# Changing a minibinder against a TfoX N-terminal domain-containing protein

The target is a TfoX N-terminal domain-containing protein from Flavobacteriales.

Target sequence: MAVDAEYQAYIEQQLEPFGEYQAKSMFGGLGFFRDGVMFGAIMHGAFRLKGDETTAPDYAKYGKKEHEIPGKKMKMPYYEVPQEIMDDPATLKEWAIKAWEIALKTKKPKKKKK

Starting binder: DELEEDLDADYPGGDEELEDVITMVLFMMEAVFEFVEKNPSLLRRYLRRLRRMVRRVARNFTPNERRRFYRAVRRFLRAYLQ

Backbone model:
């Protein structure tokens, strides 16, 4: 279940216009974080971005749906990024920004500052 | 193999949000169950390792976070075993 190194390298190359992020190995996959909040992941051989009802139509145009756990009783708010978008860094940047904004909206308040 | 190594890997933890950890754990659990469907004789071995991983991850949580984490794990198990 290890992440393919060439695939990871391609994703990070295409994601460069998005700017700062950190990739972390987690549980056999790779989590993509900005400011400690995950906006994307490589799992099961595919790069996925966090989504919600505002971006679901964008993914639906390419036949991509919210991820469903087997049995269809449990969903996760992550969508496989279509190859057409992956190959278009300018559009990928826009989709990644939206994923980051969605992730920020669902983030729990941080503990107090000093 | 690769899956077994991933299950045994330490998760140093830190400041990740609970929901993000849950997400990655559930993806890992999905991979495990998909694998054992194809290799049923390994079911007990991999479930035992999965339990150990889940307990190891849970050690880093507050009681409230641990409750939510285990709820997500149990929901996955119910969905998958149906």
């Amino acid at each position: 279940m290890a992440v393919d190194a060439e695939y990871q390298a391609y994703i990070e190359q295409q994601l460069e216009p998005f700017g700062e992020y950190q990739a972390k190995s987690m549980f056999g996959g790779l989590g993509f974080f900005r400011d400690g909040v995950m906006f994307g992941a490589i799992m099961h051989g595919a790069f996925r971005l966090k989504g919600d009802e505002t971006t679901a139509p964008d993914y639906a145009k390419y036949g991509k749906k919210e991820h469903e756990i087997p049995g269809k009783k449990m969903k996760m708010p992550y969508y496989e990024v279509p190859q057409e978008i992956m190959d278009d860094p300018a559009t990928l940047k826009e989709w990644a920004i939206k994923a980051w904004e969605i992730a920020l909206k669902t983030k729990k308040p941080k503990k107090k500052k000093k | 193999d690769e899956l077994e190594e991933d299950l045994d890997a330490d998760y140093p933890g830190g400041d990740e949000e609970l929901e993000d950890v849950i997400t990655m754990v559930l993806f890992m659990m999905e991979a495990v169950f998909e694998f054992v469907e194809k290799n049923p004789s390994l079911l007990r071995r991999y479930l035992r390792r999965l339990r150990r991983m889940v307990r190891r991850v849970a050690r880093n949580f507050t009681p409230n976070e641990r409750r939510r984490f285990y709820r997500a794990v149990r929901r996955f198990l119910r969905a998958y075993l149906q």

Every structure and effect described here comes from computer prediction, with nothing measured.

## Helix 2 and its neighbours

The first variant makes two changes in helix 2, D20L and V25F. Binder Asp20 hydrogen-bonds to the backbone of target Met38, and binder Val25 rests on target Phe27. The predicted verdict on binding is much worse. Leu20 touches target Met26, Phe33 and Met38, Phe25 keeps the old partner, and the preceding binder loop loses several contacts while gaining another. Leucine's side chain cannot form the hydrogen bond, a plausible cost, but the bulk of Phe25 may also matter.

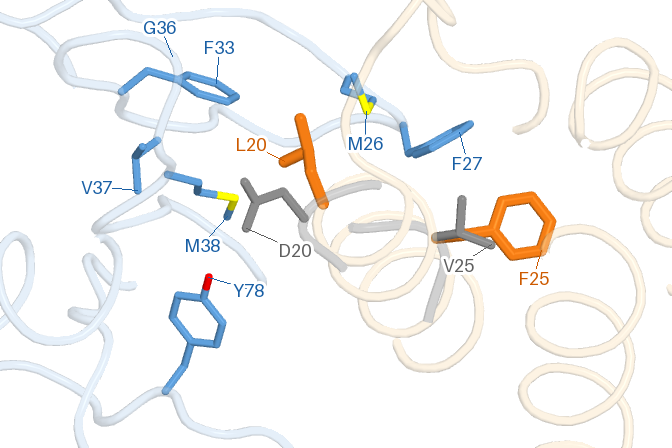
D20L and V25F, with old side chains gray and new ones orange, near target Met26, Phe27, Phe33 and Met38 in blue. Each close-up shows one of several predicted models, with close polar atoms joined by dashes; the discussion ignores those that don't recur across predictions.

Next come E4L and V57T. Binder Glu4, in helix 1, has no consistent partner, while Val57, in helix 3, touches target Phe27. For this variant, predicted binding strength persists. Leu4 finds no partner either, and Thr57 keeps the contact, probably because threonine resembles valine in shape. The starting design remains the parent, the best design so far on which each variant is built.

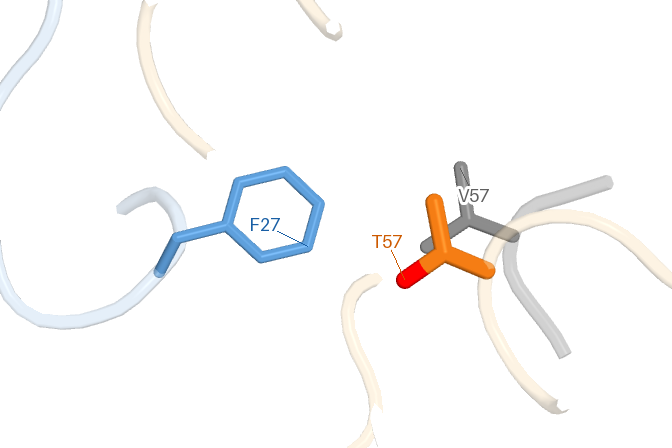
V57T beside target Phe27.

V25G and F27L both fall in helix 2. Binder Val25 meets target Phe27, while the binder's own Phe27 lies against target Met43, His44, Arg48, His67 and Met76. The binder bearing these changes is predicted to underperform the parent. Gly25 only grazes its partner, and Leu27 loses the packing against His44 and Arg48, though its backbone still bonds to His44. Glycine may also loosen the helix, but the two effects cannot be separated.

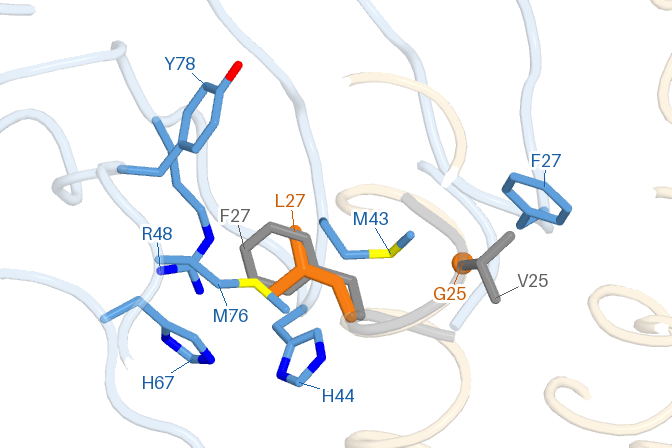
V25G and F27L with target Phe27, Met43, His44, Arg48 and His67.

## The outer helices and loops

L3V changes a helix 1 residue that skims target Met1, and R75Y a helix 4 residue lying on target Met74. The computed verdict on binding is steady. Val3 settles against Met1 and Tyr75 stays on Met74, suggesting that a ring can stand in for arginine's hydrocarbon stem. Neither change is kept.

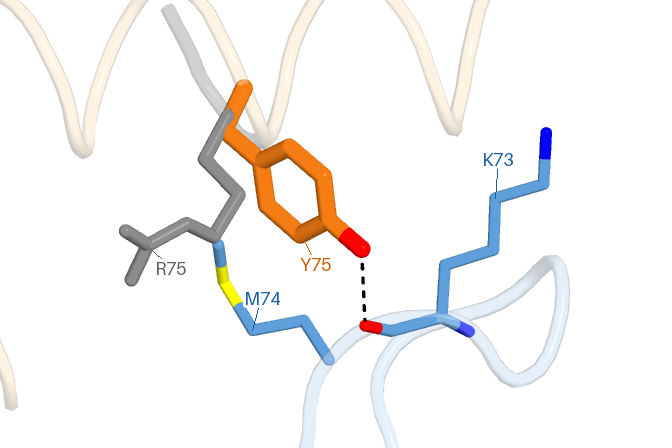
R75Y near target Lys73 and Met74.

E16I is paired with V57T. Binder Glu16, in the loop before helix 2, forms a salt bridge with target Lys24 and touches target Phe33; binder Val57 meets target Phe27. For this variant, predicted binding strength grows. Ile16 gives up the bridge and lies against target Met26 and Phe33, while Thr57 holds its contact. Binder Pro12 replaces Tyr11 against target Met26, and binder Tyr80 reaches target Ile69.

An exposed salt bridge often contributes little, so covering hydrophobic surface may be the better trade. The earlier neutral variant containing V57T fits that reading, although neither change is tested alone. Both pass into the new parent.

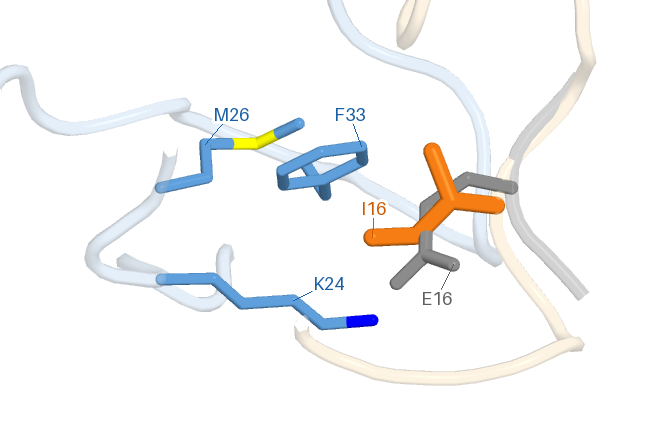
E16I among target Lys24, Met26 and Phe33.

D15N alters a loop residue that brushes target Gly36, and Q82N shortens the binder's last residue, which hydrogen-bonds to target Lys73. This binder is predicted to perform like the parent. Asn15 lightly touches target Gly36 and Lys110, Asn82 has no lasting contact, and binder Ala31 leaves target His44. The terminal hydrogen bond seems dispensable, and the parent stays.

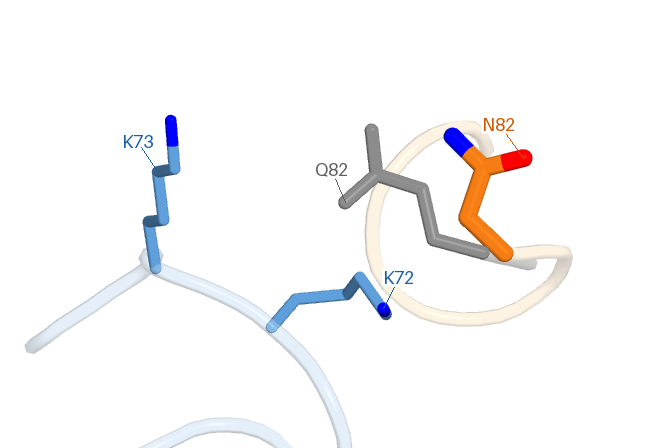
Q82N near target Lys72 and Lys73.

## The hydrophobic centre and its borders

M24K comes with Q82M. From helix 2, binder Met24 reaches target Met26, Phe27, Gly29, Met38, Ala41 and Met43, while binder Gln82 bonds to target Lys73. The modelled verdict on binding is far worse. Lys24 hydrogen-bonds to the backbones of target Met26 and Ile42 but loses Gly29 and Ala41, and Met82 finds no partner. Binder Pro12 and Thr23 also lose contacts, and binder Glu19 loses its salt bridge to target Lys50. Since losing the Lys73 bond is tolerated in the previous variant, the likely cost is placing a charge in a hydrophobic pocket.

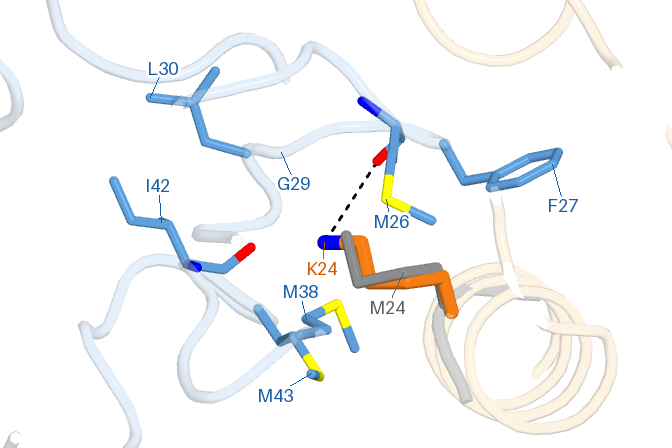
M24K amid target Met26, Phe27, Met38, Ile42 and Met43.

E17L and M28L follow. In the binder's loop, Glu17 forms a salt bridge with target Lys107, and in helix 2, Met28 leans on target Phe27. For this variant, expected binding strength grows. Leu17 stays against Lys107 without the bridge and adds target Val37, while Leu28 keeps the same partner. Extra hydrophobic cover from the loop could explain the gain, as could a better fit of Leu28. The pair is carried forward into the new parent.

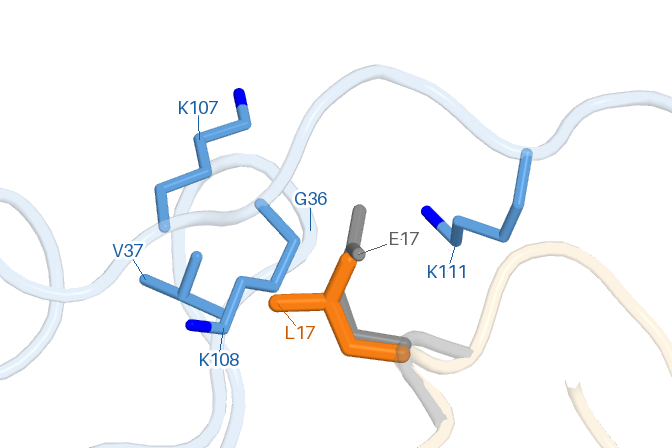
E17L beside target Val37 and Lys107.

F76M and Y80W change helix 4, where binder Phe76 touches target Ile69 and binder Tyr80 touches target Pro70. The binder bearing them is predicted to match the parent. Its Met76 keeps Ile69 and adds target Met74, whereas Trp80 scarcely reaches Pro70. A small gain and loss may cancel, or this edge may matter little. Neither is kept.

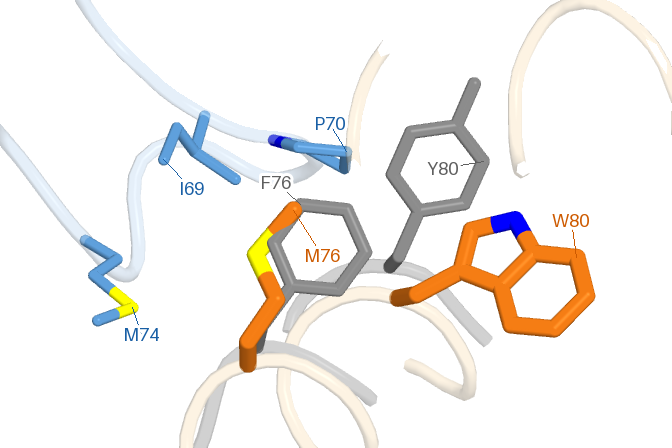
F76M and Y80W facing target Ile69, Pro70 and Met74.

## The acidic start of helix 2

E19L is combined with M53W. Binder Glu19 pairs with target Lys50 and hydrogen-bonds to target Thr106; binder Met53, in helix 3, touches target Phe27. The predicted verdict on binding is much worse. Leu19 rests on Thr106 with neither polar bond, and Trp53 still meets Phe27. Leucine may suit this polar spot poorly, or tryptophan may crowd the binder's helices. The contacts do not settle which.

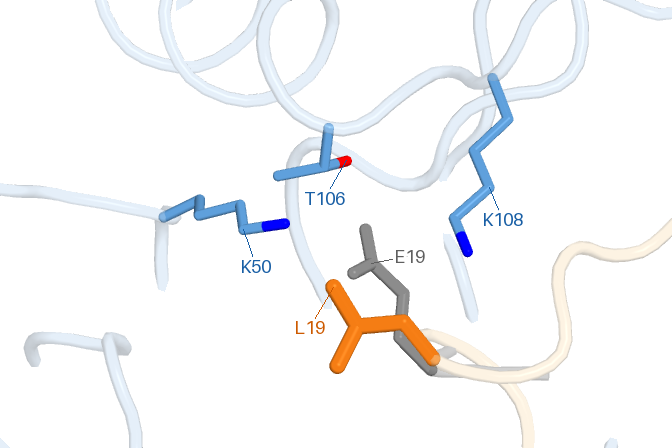
E19L near target Lys50, Thr106 and Lys108.

E19S and D20S replace two neighbouring binder acids, the first bonded to target Lys50 and Thr106, the second to the backbone of target Met38. For this variant, computed binding strength shrinks. Ser19 has no stable contact, and Ser20 touches Met38 without the hydrogen bond. Serine is probably too short to reproduce these links. Both variants that remove Asp20 fare badly, though each carries a second change.

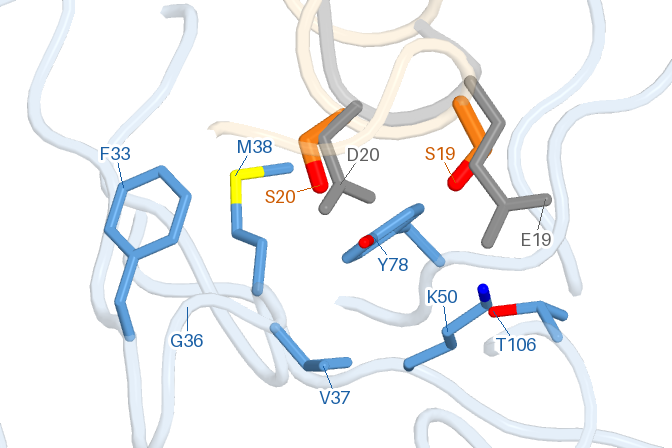
E19S and D20S with target Met38, Lys50 and Thr106.

## The patch around target Met43 and His67

F27A comes with F61L. Binder Phe27 lies against target Met43, Arg48, His67 and Met76, and its backbone bonds to target His44; binder Phe61, in a loop, has no regular target contact. This binder is predicted to perform like the parent, which is retained. Ala27 keeps only Met43 and the backbone bond, and Leu61 stays clear. Binder Thr23 now reaches target Met43 and binder Glu30 bonds to target His44, perhaps compensating. A side chain with many contacts need not be essential.

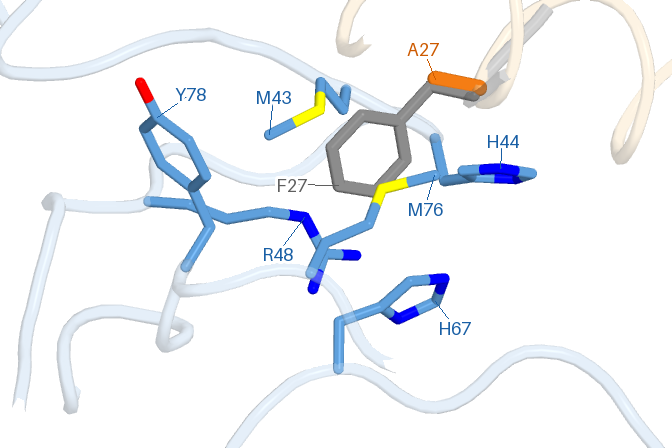
F27A opposite target Met43, His44, Arg48, His67 and Met76.

F27W enlarges the ring on that same patch, and E65Q neutralises a helix 4 residue without a steady partner. The modelled verdict on binding is unchanged. Trp27 spreads onto target Ala41, His44 and Tyr78 and hydrogen-bonds to target His67, while Gln65 remains unengaged. Binder Met24 loses target Ala41, so the larger ring may partly take over surface already covered. The parent stays.

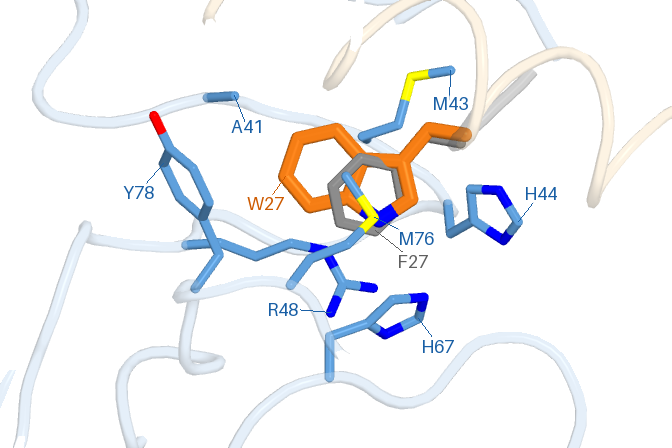
F27W with target Ala41, Met43, His44, His67 and Tyr78.

F27Y adds a hydroxyl to the ring on this patch, and F61G strips the side chain from the binder's noncontacting loop position. For this variant, predicted binding strength falls. Tyr27 keeps the old contacts and adds packing against target His44, and Gly61 has no partner, so the contacts do not explain the drop. Glycine might loosen the binder's fold where leucine does not, or the hydroxyl might be poorly accommodated.

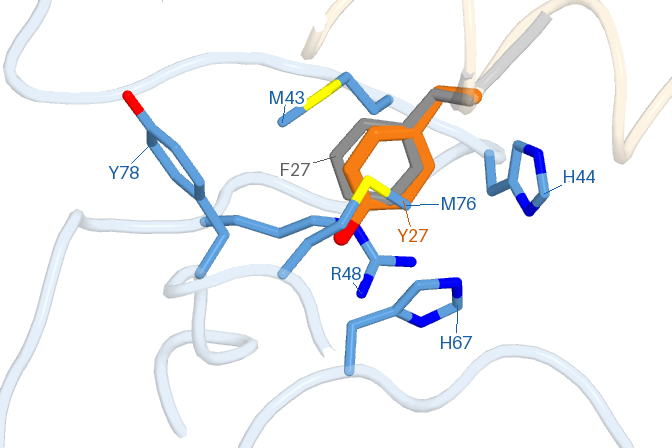
F27Y against target Met43, His44, Arg48, His67 and Met76.

## The rim and the target's N terminus

L17M changes the loop residue on target Val37 and Lys107, and F76Y the helix 4 residue on target Ile69. The binder bearing both is expected to perform like the parent. Met17 keeps the same partners, Tyr76 adds target Pro70 and Met74, and binder Glu30 and Ala79 gain contacts nearby. Methionine seems an adequate hydrophobic substitute, and the wider rim contact brings no evident benefit. Neither change is kept.

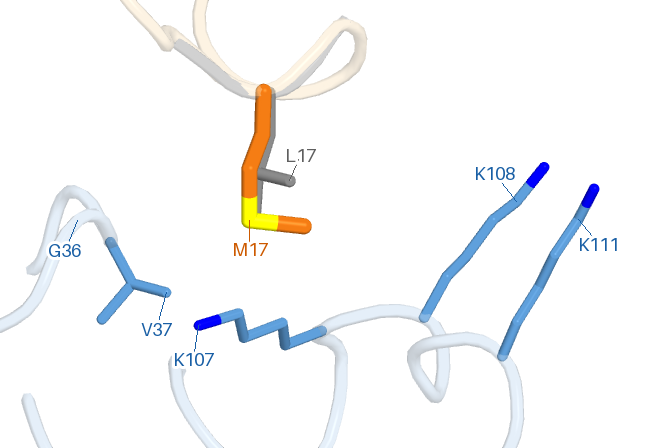
L17M beside target Val37 and Lys107.

E2D is paired with Y80F. Binder Glu2, in helix 1, makes a backbone-to-backbone hydrogen bond with target Met1 and touches target Ala2; binder Tyr80 rests on target Pro70. The predicted verdict on binding is steady. Asp2 keeps Ala2 but loses the bond, and Phe80 stays on Pro70, suggesting that neither that bond nor the tyrosine hydroxyl contributes much. The parent is unchanged.

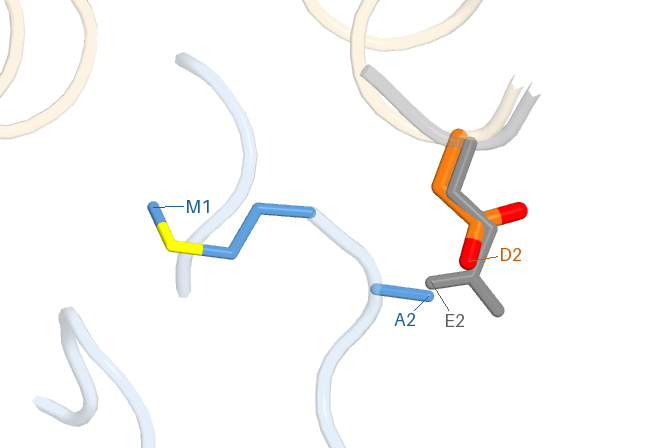
E2D near target Met1 and Ala2.

E2M and E19S replace the binder glutamates that engage, respectively, target Met1 and Ala2 and target Lys50 and Thr106. For this variant, modelled binding strength persists, and the parent stays. Met2 merely brushes Met1, and Ser19 hardly reaches Thr106. The Glu19 salt bridge therefore looks dispensable, which points to D20S as the likelier cost in the double-serine variant.

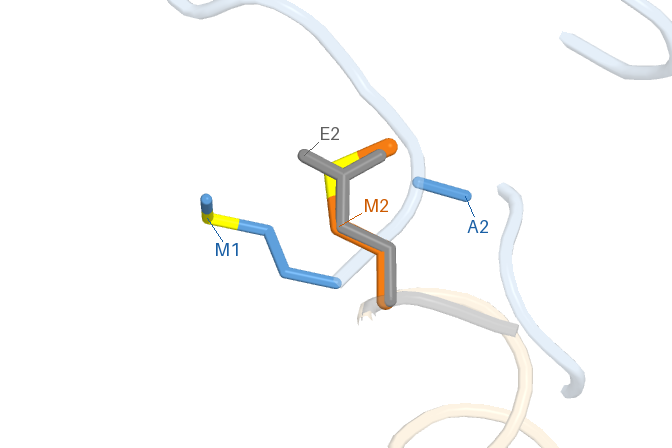
E2M near target Met1 and Ala2.

## The whole interface

The best design carries E16I, E17L, M28L and V57T, and is predicted to bind better than the start, with a confidently modelled interface.

Final binder: DELEEDLDADYPGGDILLEDVITMVLFLMEAVFEFVEKNPSLLRRYLRRLRRMVRRTARNFTPNERRRFYRAVRRFLRAYLQ

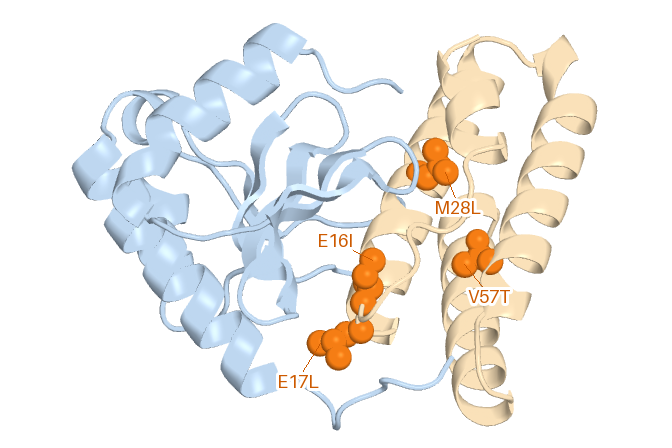
The final complex, with the target pale blue, the binder pale orange and the side chains changed by E16I, E17L, M28L and V57T as orange spheres.

The predictions favor a largely hydrophobic face centred on binder helix 2. Binder position 24 appears to need a nonpolar side chain such as methionine between target Met26, Met38 and Met43. Binder Val21, Val25, Leu28, Met53 and Thr57 surround target Phe27 with moderately sized side chains, and the best design has hydrophobic residues at loop positions 16 and 17, facing target Met26, Phe33 and Val37. The polar contact that looks most worth keeping joins binder Asp20 to the backbone of target Met38.

Binder position 27 accepts both alanine and tryptophan, and the changes tried in helix 4 and at the chain ends seem to matter little. The predictions disfavor variants with a charge at binder position 24, loss of Asp20, leucine at 19, large aromatics at 25 or 53, or glycine at 25 or 61. Because every change comes with a partner, each of these warnings remains an inference.